The target is the copper chaperone PCu(A)C from Saccharibacter.

Target sequence: MSLVALAVSTLGVGYQAAAEPQNHEASSSNDTEITEVTVHGGVLHPSRHFPDRAAGYFTIHNAGAADLLLKGITSPLCTSVTSNHSNQEMIETTGDSDDIFQHLAIPHKSTMVFPAAGYHLSCRGLHRSLQNGESIPFTFHFLDVGHVSTNFTVQSTTGK

Starting nanobody, numbered sequentially along the chain: QVQLVESGGGSVQAGGSLRLSCAASGYTFGDYIIGWFRQAPGKEREGVAALFVGSGKPYYADSVKGRFTVSLDNAKNTVYLQMNSLKPEDTALYYCAAIDRDRLRNNGASAFQYWGQGTQVTVSA

All structures and binding outcomes described here are computed predictions, not measurements.

## Round 1: position 58

What happens with P58→F in the binder's CDR2?

Predicted affinity falls sharply, and the starting design stays. P58 has no steady contact with the target, and the variant cannot be placed reliably, so contacts do not explain the loss. Proline restricts the backbone and may help shape CDR2.

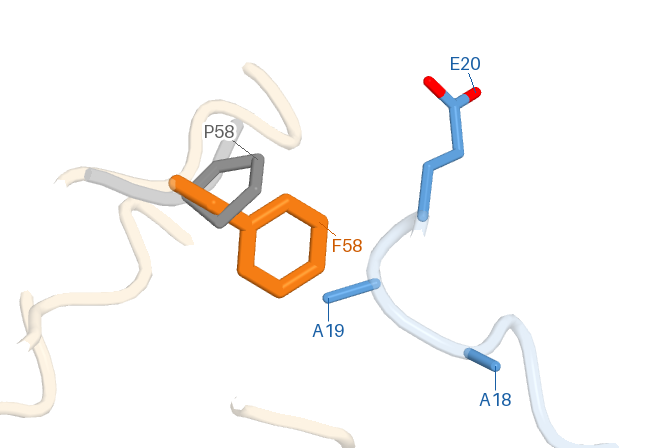
P58→F is overlaid on the earlier pose, with the old side chain gray, the new one orange, and target A18, A19 and E20 blue. Only one of the repeated predictions is pictured each time, with dashes for its possible hydrogen bonds; the text goes by what most predictions agree on, which may be fewer bonds.

## Round 2: positions 50 and 106

How does the binder fare with A50→G in CDR2 and N106→M in CDR3?

It is far less likely to bind, by the model, and neither substitution is kept. A50 rests against target F101, while N106 hydrogen-bonds to target S83 and lies along target Q102, H103 and L104. Glycine removes a small hydrophobic contact and methionine gives up the polar amide. No dependable complex emerges, and either change could be responsible.

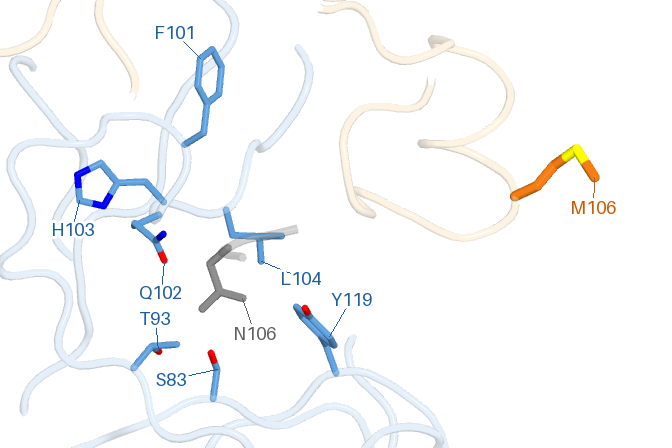
N106→M is overlaid on the earlier pose beside target S83, Q102, H103 and L104.

## Round 3: positions 51 and 56

What comes of pairing L51→V with G56→W in CDR2?

The pair is computed to be strongly unfavorable and is dropped. Neither original residue touches the target consistently, and the variant's placement is uncertain. The cause may lie within the binder, where a smaller side chain could loosen packing or replacing glycine could strain a turn.

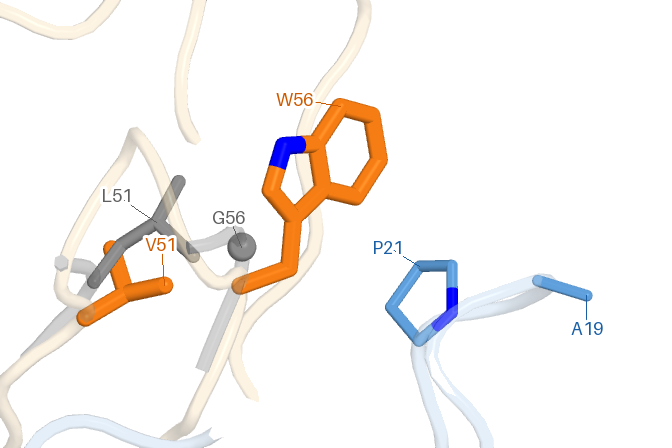
G56→W and L51→V are shown with target A19 and P21.

## Round 4: position 52

What does F52→N do on its own?

Predicted affinity falls steeply, so F52 stays. Its ring in CDR2 sits against target D67, L69 and A105, and with asparagine the model finds no convincing binding arrangement. A small polar side chain probably cannot cover this partly hydrophobic patch as the ring does.

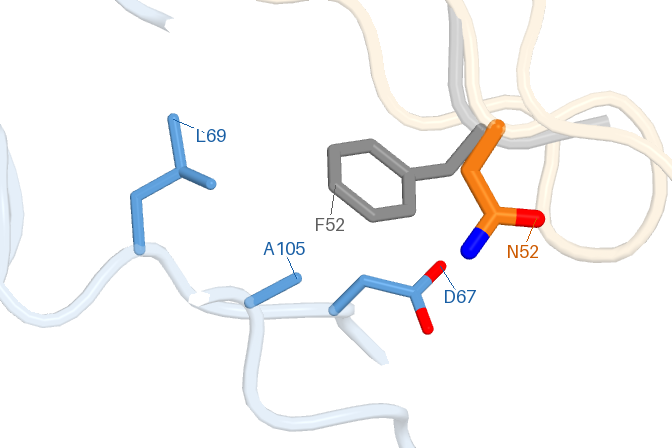
F52→N is overlaid on the earlier pose near target D67, L69 and A105.

## Round 5: positions 50 and 59

How does CDR2 respond to A50→M together with Y59→R?

By the model, the variant is much less likely to bind, and it is set aside. Y59 hydrogen-bonds to the backbone of target D67 and lies against target D67, L69 and L143. Arginine may suit those leucines poorly, and methionine may crowd target F101 where alanine fits. The modelled complex is unreliable, and the two effects cannot be separated.

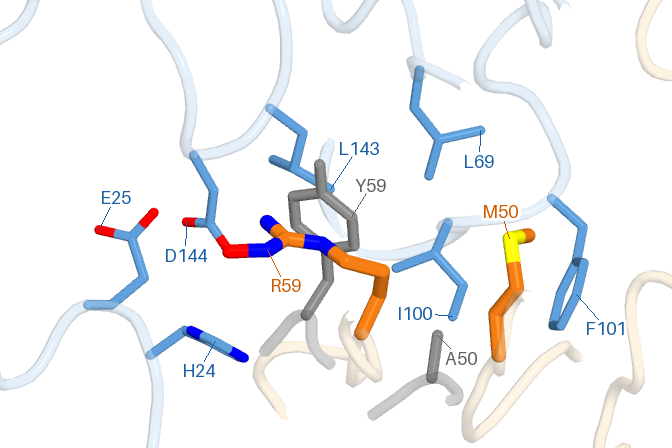
Y59→R and A50→M are shown with target L69, F101, L143 and D144.

## Round 6: positions 51 and 57

What if CDR2 takes two asparagines, L51→N and K57→N?

Predicted affinity falls a long way, and both are discarded. L51 has no lasting target contact and K57 only grazes target A66 and D67, so contacts say little about why the variant lacks a clear placement. Disturbed packing within the binder, or lost positive charge near target D67, might contribute.

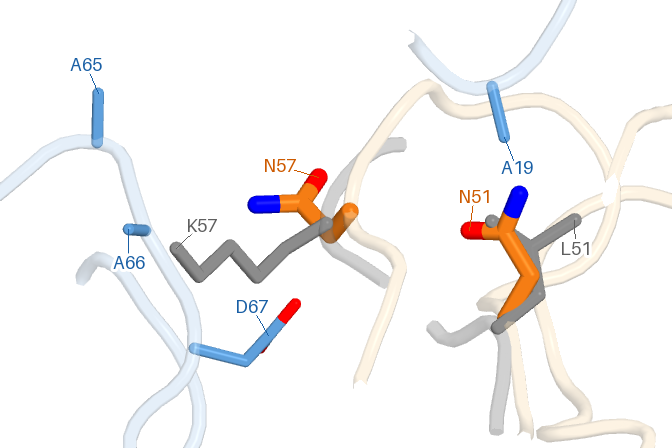
K57→N and L51→N are overlaid on the earlier pose with target A65, A66 and D67.

## Round 7: positions 105 and 106

What is the effect of R105→H and N106→W in CDR3?

Predicted affinity is about unchanged, and the starting nanobody remains the best design so far. Histidine leans on target Y119 as arginine does. Tryptophan keeps the contacts with target Q102, H103 and L104 but loses the hydrogen bond to target S83. That bond therefore seems dispensable, at least in this pairing.

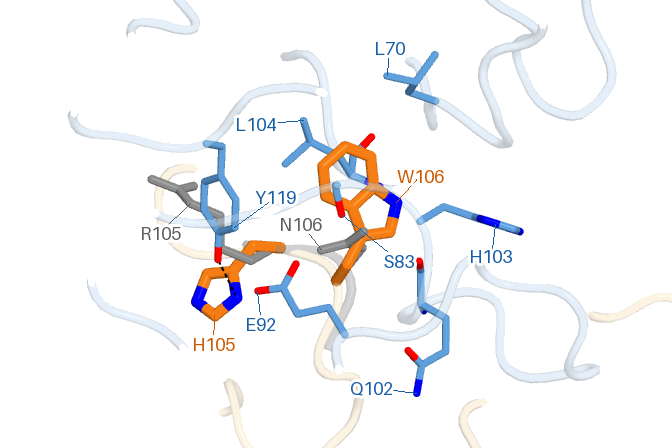
N106→W and R105→H are shown with target S83, Q102, H103, L104 and Y119.

## Round 8: position 35

How does G35→K in CDR1 turn out?

It is computed to be highly unfavorable, and glycine stays. G35 lightly brushes target F101, whose ring is surrounded by binder residues including F37, A50 and F112. The variant has no trustworthy pose, plausibly because a long, charged side chain intrudes on this hydrophobic pocket.

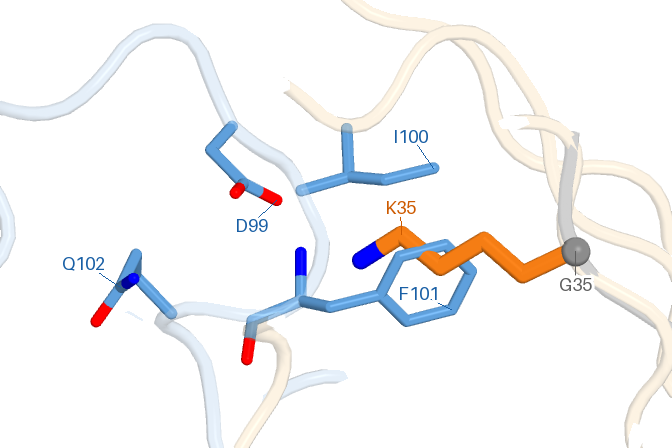
G35→K is overlaid on the earlier pose near target I100, F101 and Q102.

## Round 9: positions 51 and 52

What follows from L51→Y combined with F52→K?

The binder becomes far less likely to bind, by the model, and the pair is rejected. L51 has no regular partner on the target, but lysine replaces the ring that covers target D67, L69 and A105. The complex becomes uncertain, as in round 4. Losing that ring could be enough, though the tyrosine may add to the cost.

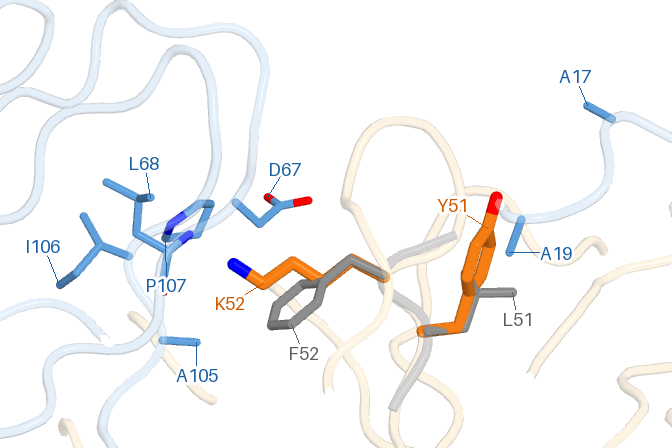
F52→K and L51→Y are overlaid on the earlier pose with target D67, L68 and A105.

## Round 10: positions 35 and 107

Where do G35→L in CDR1 and N107→R in CDR3 lead?

Predicted affinity falls heavily, and neither is carried forward. Both original residues skim target F101, and N107 also skims target Q102. The variant cannot be positioned with confidence. Leucine may take up room that target F101 needs, but an effect of the arginine cannot be excluded.

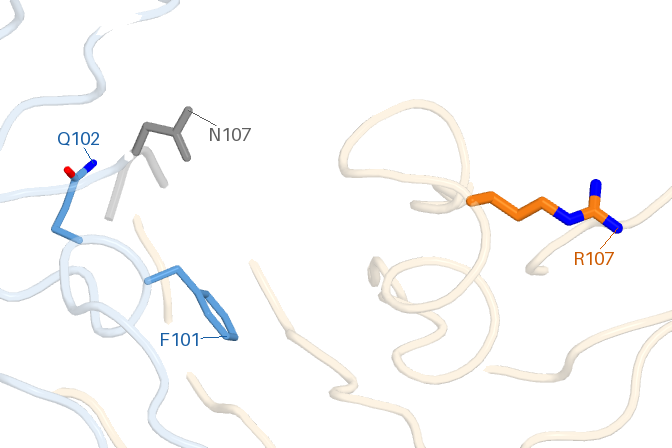
N107→R is overlaid on the earlier pose beside target F101 and Q102.

## Round 11: positions 105 and 106

What happens when CDR3 receives R105→F and N106→G?

Predicted affinity rises, and this becomes the best design so far. F105 keeps the contact with target Y119, adds a hydrogen bond to it from the binder's backbone, and reaches target L104. G106 gives up asparagine's packing and its bond to target S83, but forms a backbone-to-backbone hydrogen bond with target H103. Another appears between binder L104 and target A105.

The loop seems to lie more snugly along the target's backbone, perhaps helped by glycine's flexibility and phenylalanine's hydrophobic ring. Neither substitution can be credited alone.

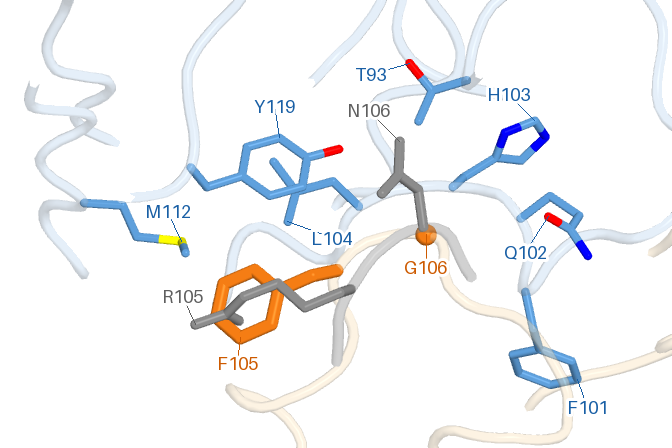
N106→G and R105→F are shown with target H103, L104, M112 and Y119.

## Round 12: positions 35 and 52

With F105 and G106 in place, what do G35→L and F52→V do?

Together they are computed to be very unfavorable, and both are dropped. G35 just meets target F101, while F52 spans target D67, L69 and A105. No reliable structure results. Leucine may crowd the first site and valine may underfill the second, though their shares are unknown.

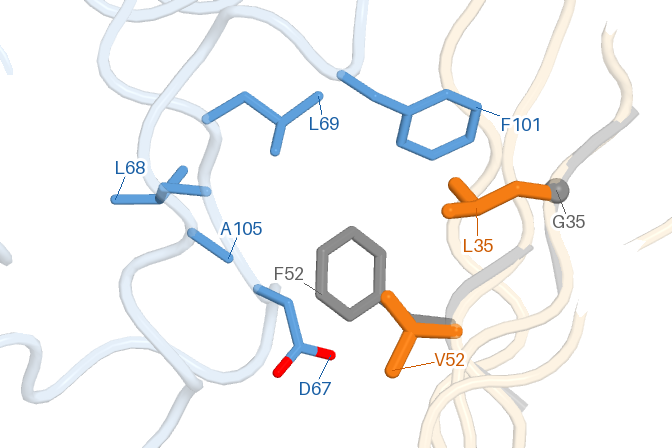
F52→V and G35→L are overlaid on the earlier pose with target D67, L69, F101 and A105.

## Round 13: position 107

How does N107→D in CDR3 compare with the best design so far?

It is less likely to bind, by the model, so N107 stays. Asparagine makes only glancing contact with target F101, whereas aspartate touches and hydrogen-bonds to target H85. However, the backbone bond between binder G106 and target H103 disappears. The new contact may pull the loop out of a more useful position.

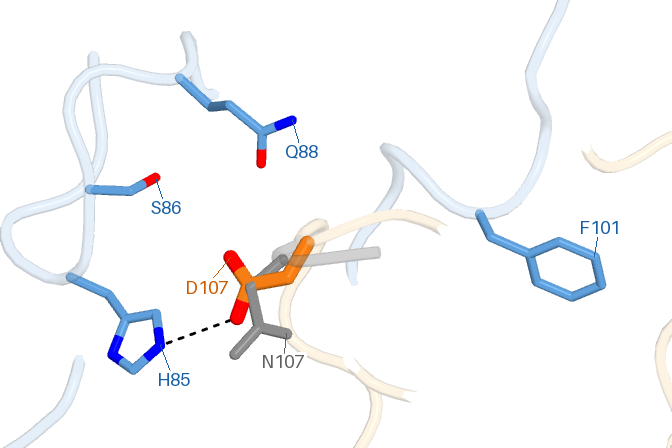
N107→D is shown with target H85, S86, Q88 and F101.

## Round 14: position 102

What does D102→F change in CDR3?

The substitution is computed to be favorable and joins F105 and G106 in the best design so far. Aspartate hardly reaches target P107, but phenylalanine settles against target P107, S110 and M112. An aromatic ring probably suits this largely nonpolar surface better than a short, charged side chain.

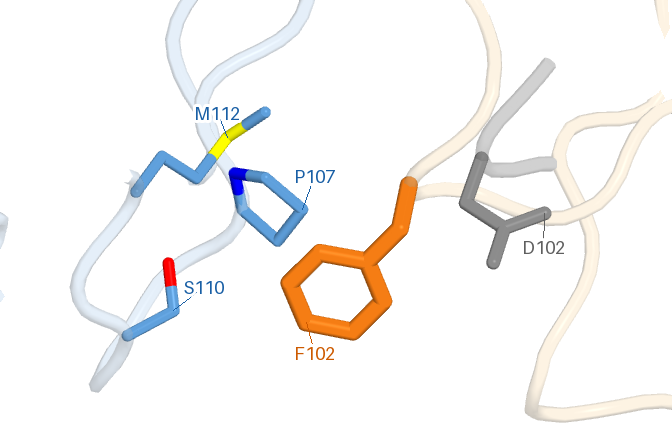
D102→F is shown with target P107, S110 and M112.

## Round 15: position 52

What results from F52→T in CDR2?

Predicted affinity falls sharply, and phenylalanine is retained. Without the ring against target D67, L69 and A105, the model cannot settle on a complex. Threonine, like asparagine, is probably too small and polar for this patch.

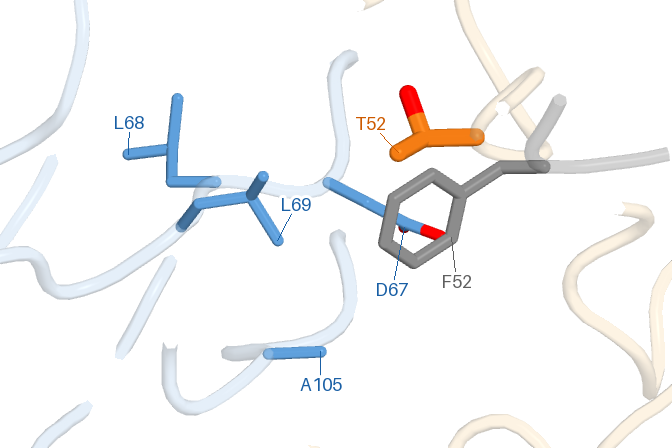
F52→T is shown with target D67, L68, L69 and A105.

## The resulting design

The best design overall carries D102→F, R105→F and N106→G. Its interface is modelled with confidence, and its predicted affinity is far above that of the starting nanobody.

Final sequence: QVQLVESGGGSVQAGGSLRLSCAASGYTFGDYIIGWFRQAPGKEREGVAALFVGSGKPYYADSVKGRFTVSLDNAKNTVYLQMNSLKPEDTALYYCAAIDRFRLFGNGASAFQYWGQGTQVTVSA

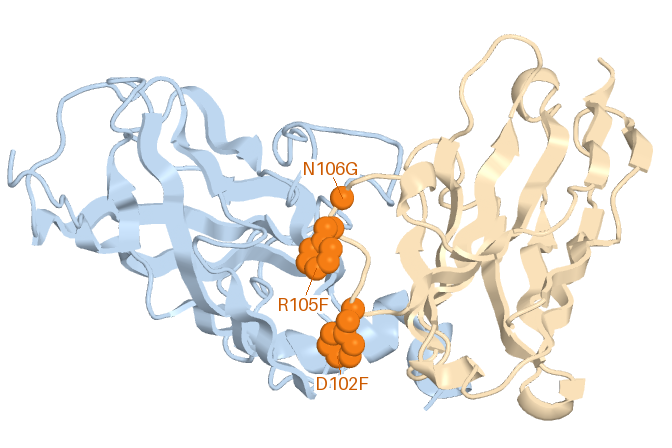
The whole final complex is shown with the target pale blue, the binder pale orange, and the side chains that differ from the start as orange spheres.

## What does this target want from a binder?

The predictions favor a CDR3 that combines aromatic packing with backbone pairing. Binder F102 covers target P107, S110 and M112, and binder F105 meets target L104, M112 and Y119. The backbones of binder L104, G106 and G108 hydrogen-bond to those of target A105, H103 and F101, respectively.

They also favor a hydrophobic pocket for target F101, formed by binder F37, A50, L104 and F112, with position 35 left as glycine. In CDR2, the rings of F52 and Y59 cover target D67 and L69, while S55 and Y59 hydrogen-bond to that aspartate. Framework K65 adds a salt bridge to target D144, though its contribution is untested.

The predictions argue most directly against small polar residues at binder position 52, lysine at 35, phenylalanine at 58 and aspartate at 107. Substitutions at binder positions 50, 51, 56, 57 and 59 also fare badly, but are tried only in pairs. Overall, the model favors leaving CDR2 intact and extending hydrophobic contact from CDR3 while preserving its backbone hydrogen bonds.